# Side-chain changes in a nanobody against a Seunavirus DUF7736 protein

The target was a DUF7736 domain-containing protein from Seunavirus, possibly a single domain of it: MSKRLTKEQAIIITGYTGYTACEFGLFHEDVEKRLGRPVWTHEFGNEQFSEQLRDLYRVDYLAICYNPEEAE

The starting binder was a nanobody (VHH): QVQLQESGGGLVQAGGSLRLSCTYSGQVDDDYDFGWFRQAPGKERETVATIMLRYGRTQYADAVKGRFTISRDNAKDTVYLEMNSLKPEDTAVYYCASWTFDRVYNVKFNWGQGTQVTVSS

Structure prediction before any mutation:
Amino acid sequence: MSKRLTKEQAIIITGYTGYTACEFGLFHEDVEKRLGRPVWTHEFGNEQFSEQLRDLYRVDYLAICYNPEEAE
Amino acid sequence: QVQLQESGGGLVQAGGSLRLSCTYSGQVDDDYDFGWFRQAPGKERETVATIMLRYGRTQYADAVKGRFTISRDNAKDTVYLEMNSLKPEDTAVYYCASWTFDRVYNVKFNWGQGTQVTVSS
């Protein structure tokens, strides 16, 4: 059986890497939630804004990365 | 390639109404977003209203909320901006734009030529 990313993982991967892992609308909604404001969708093409978002998702991205110290 | 043509601009008295039209042609699918932008002399271009075609979601600048409405007519390949209760501060060149994404952080714009809106006091 195939294993799929969870919704949260897909959003985090999209936000940190820029590669789409979920529907854009789902990602856009999460960005607005995290920033606490509405976001124009064309803002994602602004370099300073996209750098801000990558930083915003970085901690969560690292938290879902494989960590051999936590494996049996 | 997407091409955009605006119409409906003009001179109107304060408190009046106008409807701007943006007719689009070319290969447009539900992954395109549309918006109206405006630029007054000596000022930077600002976003007025946007519509996400896939979801139908609209967003507005605070300065126009409750007065302006963005909408789409799929049958006519047209996006509208209905402007009510116009103020002299709304005077600007209004641009229609569309954009789509290559990746979420790579946005490709198409712009219209603009249409002048002048609101007299």
């Amino acid at each position: 059986m195939s294993k799929r990313l969870t919704k949260e993982q897909a959003i985090i991967i999209t936000g940190y890497t820029g590669y789409t892992a979920c529907e854009f609308g789902l990602f856009h909604e999460d960005v607005e939630k995290r920033l606490g404001r509405p976001v124009w969708t064309h803002e994602f093409g602004n370099e300073q804004f996209s750098e801000q978002l990558r930083d915003l998702y970085r901690v969560d991205y690292l938290a879902i990365c494989y960590n051999p110290e936590e494996a049996e | 390639q997407v091409q955009l043509q605006e119409s409906g601009g003009g001179l109107v008295q304060a408190g009046g109404s106008l409807r701007l039209s943006c007719t689009y042609s070319g290969q447009v699918d539900d992954d395109y977003d549309f918006g109206w932008f405006r630029q007054a002399p000596g000022k930077e271009r600002e976003t007025v209203a946007t519509i996400m075609l896939r979801y139908g979601r609209t967003q507005y600048a605070d300065a126009v909320k409750g007065r302006f409405t963005i909408s789409r007519d799929n049958a006519k390949d047209t996006v509208y901006l209905e402007m009510n209760s116009l103020k002299p501060e709304d005077t600007a060149v209004y641009y229609c734009a569309s954009w789509t994404f290559d990746r979420v952080y790579n946005v490709k714009f198409n712009w219209g030529q603009g249409t002048q809106v002048t609101v007299s006091s």

The site was largely helical, with intervening loops. The nanobody's framework and CDR2 lay against the target's Trp40, Thr41 and His42, with CDR2 extending to Gly25 and Glu32. CDR3 also met Thr41 and His42, and covered a surface that included the target's Gly15, Gly18, Tyr19, Phe24, Phe27 and Phe44. Residues are numbered sequentially along each chain, not by an antibody scheme.

All structures, and the effect of every change, came from computational prediction rather than measurement. Each trial altered the baseline, meaning the best design up to that point.

## Trial 1: methionine 52 to glutamine

Changing methionine 52 to glutamine in CDR2 improved the modelled interface. The methionine had packed against the target's Phe24 and Thr41. Glutamine gave up Phe24, kept Thr41 and made a hydrogen bond to the target's His28. An amide of similar length may suit this partly polar spot better than a thioether. Gln52 entered the baseline.

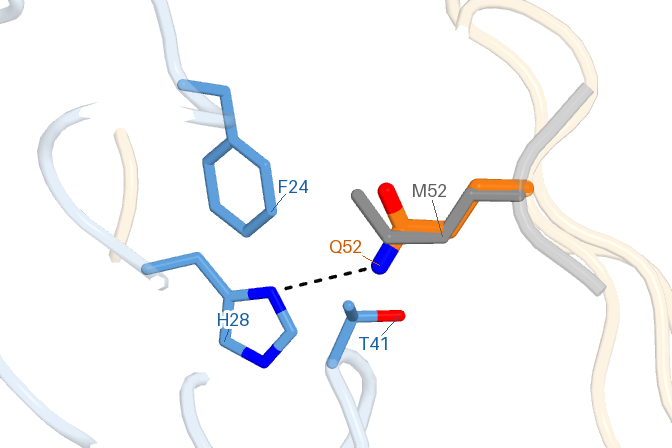
Methionine 52 to glutamine, with the old side chain in gray, the new one in orange and the target's Phe24, His28 and Thr41 in blue. Only one of the repeated predictions is pictured each time, with dashes for its possible hydrogen bonds; some don't hold up in repeat predictions, and the text doesn't count them.

## Trial 2: tyrosine 105 to glutamine

In CDR3, tyrosine 105 to glutamine was predicted to destabilize the complex severely. The tyrosine had hydrogen-bonded to the backbone of the target's Gly15 and nestled among Gly15, Gly18, Phe27, Phe44, Ser50, Leu53 and Arg54. The variant could not be placed reliably, perhaps because a flexible amide cannot replace a broad ring in this pocket.

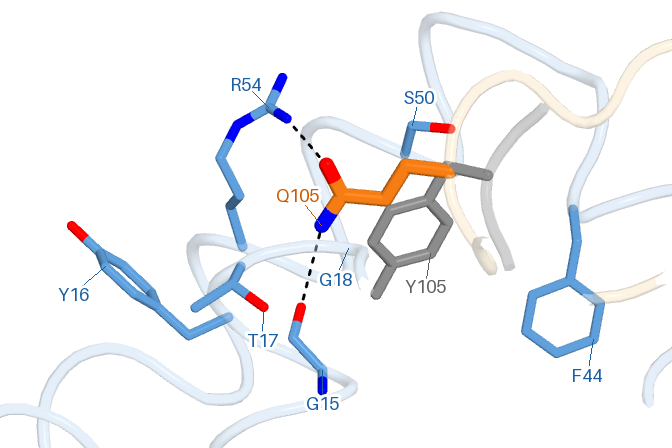
Tyrosine 105 to glutamine, near the target's Gly15, Gly18, Phe44, Ser50 and Arg54.

## Trial 3: phenylalanine 109 to glutamine

Predicted binding was weaker with phenylalanine 109 changed to glutamine. This CDR3 ring had rested on the target's His42, whereas glutamine found no lasting partner. The nanobody shifted: its Asp31 and Asp33 made new hydrogen bonds to the target's Thr41, and Asp33 met Trp40, but its Phe37 lost His42 and its Thr47 lost both Trp40 and His42. The ring probably helped hold the framework in position.

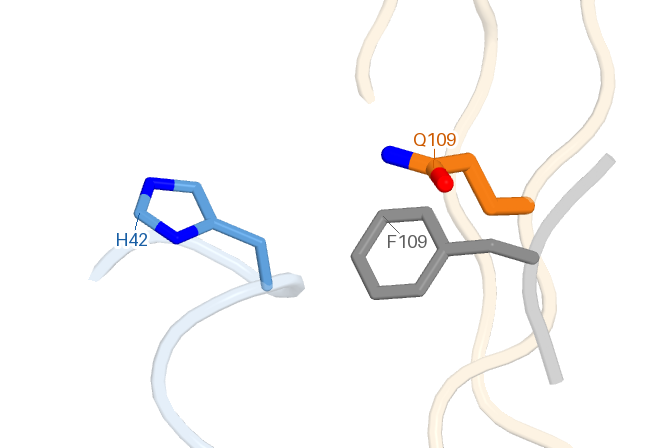
Phenylalanine 109 to glutamine, beside the target's His42.

## Trial 4: arginine 103 to serine

The modelled interface deteriorated sharply when arginine 103 in CDR3 became serine. Arginine had lain against the target's Tyr19 and hydrogen-bonded to it. Serine has much less reach, but no dependable arrangement of the complex emerged, so the cause could not be pinned on that contact.

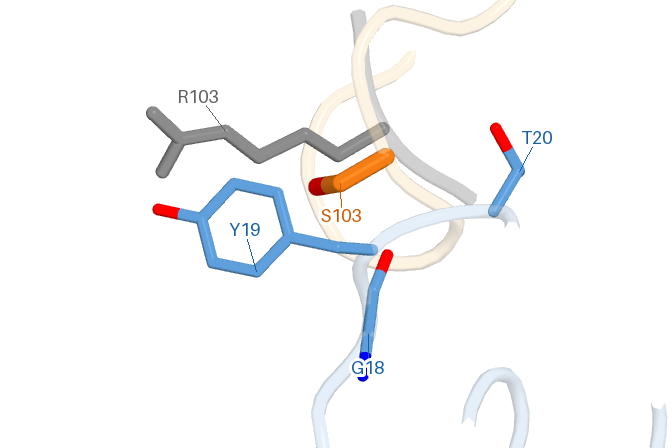
Arginine 103 to serine, with the target's Gly18, Tyr19 and Thr20.

## Trial 5: tyrosine 55 to leucine

Replacing tyrosine 55 with leucine in CDR2 weakened predicted binding. The tyrosine had covered the target's Gly25 and hydrogen-bonded to its backbone, while leucine only grazed that residue. Glycine leaves the main chain exposed, which likely favors a flat ring with a polar tip over a branched hydrocarbon.

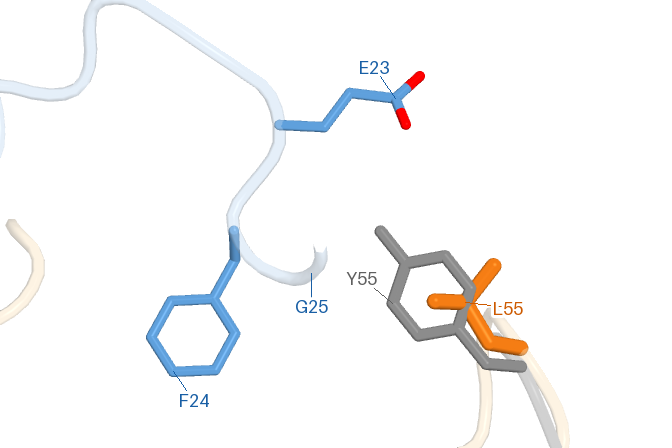
Tyrosine 55 to leucine, near the target's Glu23, Phe24 and Gly25.

## Trial 6: arginine 57 to proline

Arginine 57 to proline, also in CDR2, made predicted binding much weaker. The arginine had formed a salt bridge with the target's Glu32, and the variant had no well-defined binding mode. Proline removes the charge and constrains the backbone, and either could have contributed.

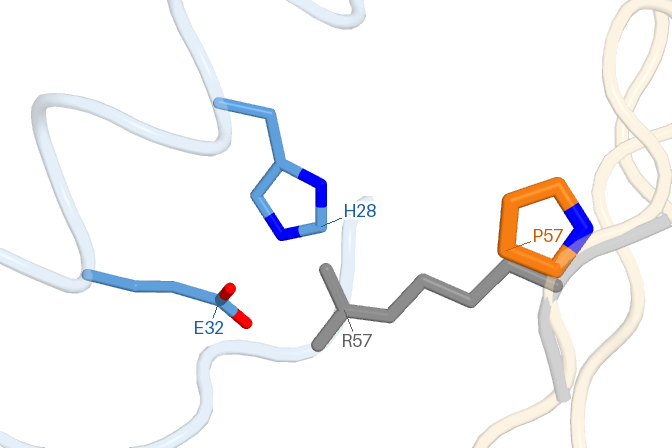
Arginine 57 to proline, opposite the target's His28 and Glu32.

## Trial 7: tyrosine 105 to isoleucine

With tyrosine 105 changed to isoleucine, the modelled interface deteriorated greatly. The position of the nanobody became uncertain. Isoleucine is hydrophobic but short and branched, so it presumably could neither span the pocket nor replace the hydrogen bond to the target's Gly15.

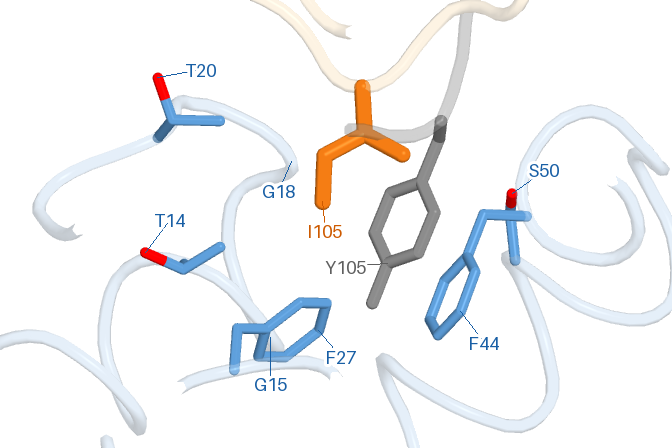
Tyrosine 105 to isoleucine, among the target's Gly15, Gly18, Phe27, Phe44 and Ser50.

## Trial 8: phenylalanine 109 to leucine

Phenylalanine 109 to leucine was predicted to be strongly destabilizing. No convincing complex was obtained. Leucine keeps the hydrophobic character, which suggests that the target's His42 preferred a flat aromatic partner, although the contacts did not explain why leucine fared worse than glutamine.

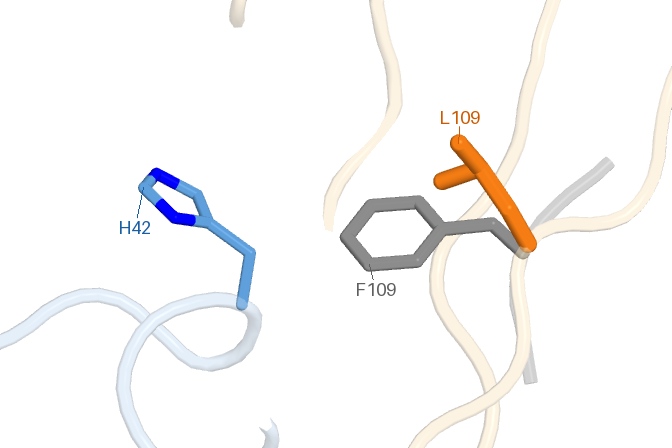
Phenylalanine 109 to leucine, next to the target's His42.

## Trial 9: threonine 50 to valine

Turning the nanobody's threonine 50 into valine led to far weaker predicted binding. This CDR2 residue had packed against the target's Trp40, and the variant could not be positioned with any certainty. Valine has nearly the same shape, so packing alone did not account for the loss. The threonine hydroxyl may have had a role within the nanobody itself.

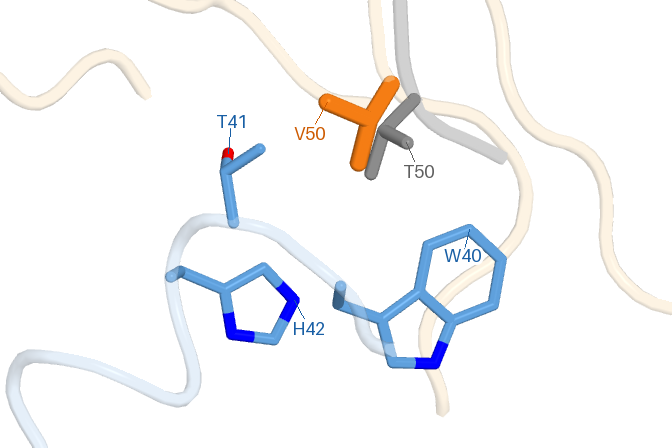
Threonine 50 to valine, with the target's Trp40, Thr41 and His42.

## Trial 10: arginine 57 to lysine

The change of arginine 57 to lysine was predicted to destabilize the complex. Lysine kept the positive charge but only brushed the target's His28 and Glu32, and the salt bridge disappeared. The loss was smaller than with proline. Arginine's longer reach and broad guanidinium group were probably what secured Glu32.

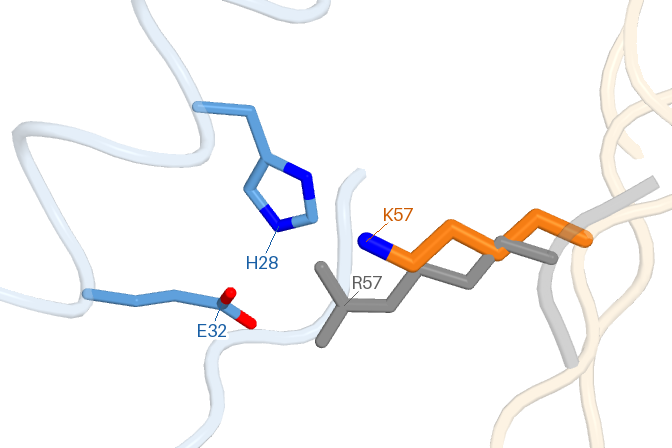
Arginine 57 to lysine, facing the target's His28 and Glu32.

## Trial 11: phenylalanine 101 to histidine

When phenylalanine 101 in CDR3 became histidine, the modelled interface improved greatly. The phenylalanine had packed against the target's Phe24, Thr41 and Phe44. Histidine retained Phe24 and Thr41 and added a hydrogen bond to the Thr41 backbone, while the nanobody's Val107 took up contact with Phe44. The imidazole seems to have preserved ring packing while satisfying a polar group that a phenyl ring could not. His101 joined Gln52 in the baseline.

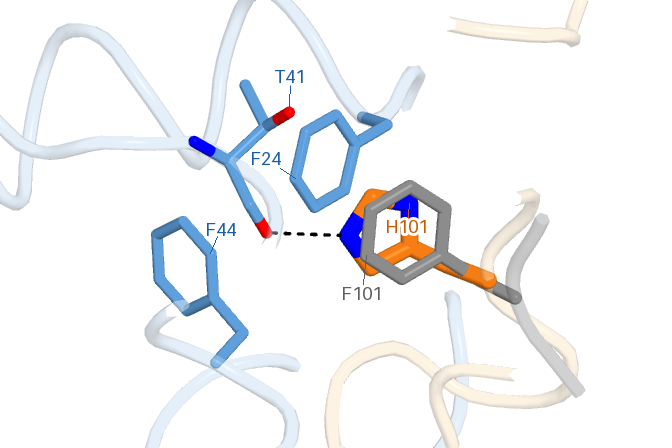
Phenylalanine 101 to histidine, with the target's Phe24, Thr41 and Phe44.

## Trial 12: tyrosine 105 to serine

Predicted binding fell steeply with tyrosine 105 changed to serine. The model settled on no reliable placement. Serine has a hydroxyl, but holds it close to the main chain and would probably leave empty the pocket between the target's Gly15, Phe44 and Leu53.

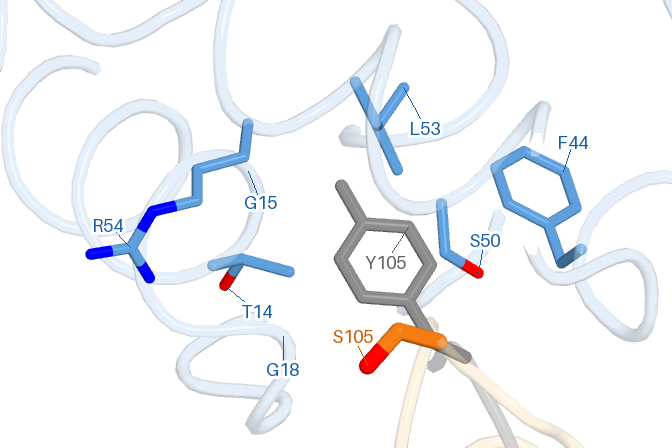
Tyrosine 105 to serine, near the target's Gly15, Gly18, Phe44, Ser50 and Leu53.

## Trial 13: phenylalanine 109 to threonine

A change from phenylalanine 109 to threonine badly destabilized the predicted complex. Threonine kept no consistent hold on the target's His42 or any other residue. Further along CDR3, Arg103 lost the target's Tyr19 and Val104 lost Phe24, suggesting that the ring at 109 also helped to seat the loop.

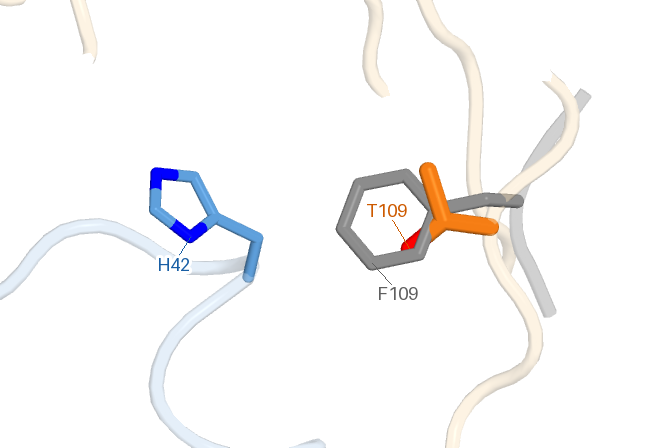
Phenylalanine 109 to threonine, alongside the target's His42.

## Trial 14: arginine 103 to glycine

Arginine 103 to glycine gave stronger predicted binding. The packing and hydrogen bond with the target's Tyr19 were gone, and glycine made only glancing contact with Gly18 and Thr20. The nanobody's Val107 also lost the target's Phe44, so the contacts did not explain the gain.

Glycine may have allowed a backbone conformation that is strained for both arginine and serine. However, serine was tried before His101 was present, so the comparison was imperfect. Gly103 was carried into the baseline.

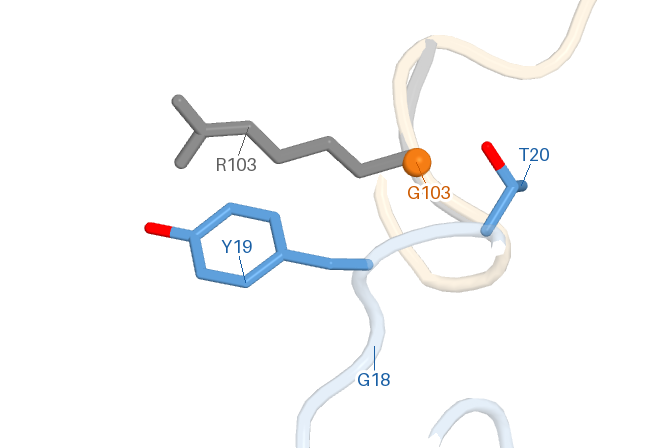
Arginine 103 to glycine, beside the target's Gly18, Tyr19 and Thr20.

## Trial 15: tyrosine 105 to histidine

The modelled interface deteriorated markedly on changing tyrosine 105 to histidine. The smaller ring hydrogen-bonded to the target's Ser50 and the Phe44 backbone, and packed against Ser50 and Leu53, but no longer reached Gly15, Gly18, Phe27 or Arg54. The nanobody's Val104 traded the target's Thr14 and Phe24 for Phe44. New hydrogen bonds apparently could not compensate for a partly filled pocket.

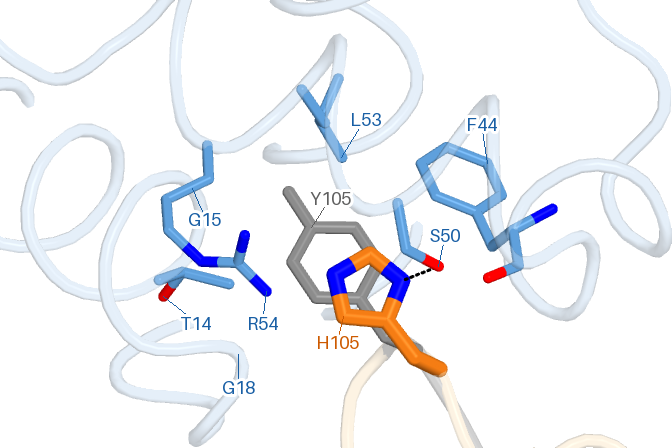
Tyrosine 105 to histidine, with the target's Gly15, Phe44, Ser50, Leu53 and Arg54.

## Trial 16: tyrosine 105 to leucine

Substituting leucine for tyrosine 105 was predicted to weaken binding considerably. Leucine packed against the target's Thr14, Gly18, Thr20, Phe24, Phe27 and Phe44, and took over the main-chain hydrogen bond to Gly18 from the nanobody's Val104. In CDR2, Arg54 gained a salt bridge to the target's Glu23, which Tyr55 also contacted. The loop appeared to have slipped, putting leucine in valine's place and abandoning the target's Gly15, Ser50 and Leu53.

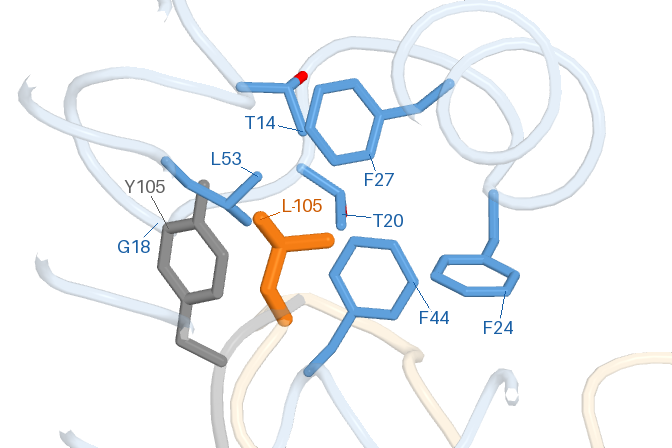
Tyrosine 105 to leucine, among the target's Thr14, Gly18, Thr20, Phe24, Phe27 and Phe44.

## Trial 17: tyrosine 105 to phenylalanine

Tyrosine 105 to phenylalanine left predicted binding far weaker. The ring still packed against the target's Gly15, Gly18, Phe44, Ser50, Leu53 and Arg54, but the Gly15 hydrogen bond and the Phe27 contact were lost. Since these residues differ only by a hydroxyl, the pocket seems to need that group as well as the ring.

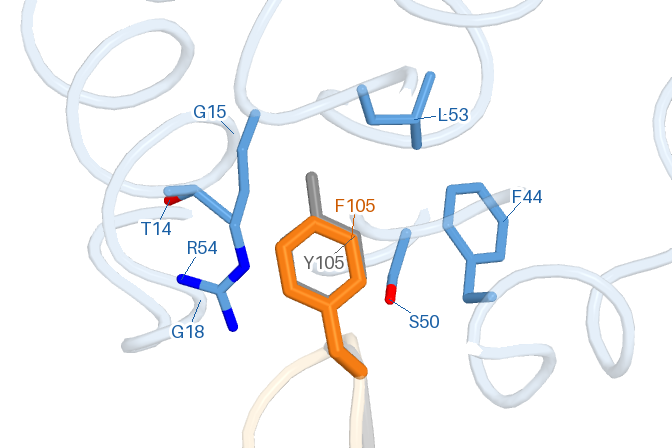
Tyrosine 105 to phenylalanine, with the target's Gly15, Gly18, Phe44, Ser50, Leu53 and Arg54.

## The resulting design

The best design was the one from trial 14, carrying Gln52, His101 and Gly103: QVQLQESGGGLVQAGGSLRLSCTYSGQVDDDYDFGWFRQAPGKERETVATIQLRYGRTQYADAVKGRFTISRDNAKDTVYLEMNSLKPEDTAVYYCASWTHDGVYNVKFNWGQGTQVTVSS

Its interface was modelled with confidence, and predicted binding was much stronger than at the start. The nanobody's Tyr55 now also hydrogen-bonded to the target's Glu23. Gln52 still packed against the target's Thr41, but its hydrogen bond to His28 had not persisted.

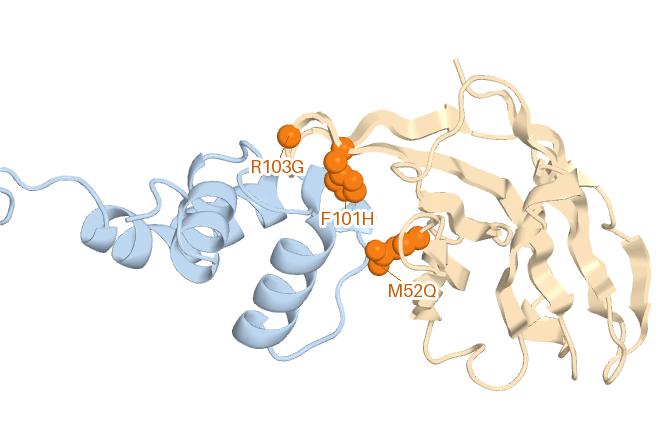
The whole final complex, with the target in pale blue, the nanobody in pale orange and the side chains that differ from the start as orange spheres.

## What this target wants from a binder

The predictions favored tyrosine at binder position 105, filling the pocket around the target's Phe27, Phe44 and Leu53 and hydrogen-bonding to the Gly15 backbone. They also favored phenylalanine at 109 against His42, arginine at 57 for Glu32, tyrosine at 55 over Gly25 and threonine at 50 against Trp40. The binder's Asp33, Phe37, Thr47, Gln59, Trp99 and Val104 contributed contacts too, but were never varied.

Near the target's Thr41, the models preferred side chains that both pack and offer polar groups, namely histidine at 101 and glutamine at 52. At 103 they favored glycine, though not serine, so small size alone was no guide.

The predictions argued against non-aromatic residues at 55 or 109, proline at 57 and any of the replacements tried at 105. Even tyrosine to phenylalanine at 105, arginine to lysine at 57 and threonine to valine at 50 weakened predicted binding, so chemical resemblance did not make a change safe.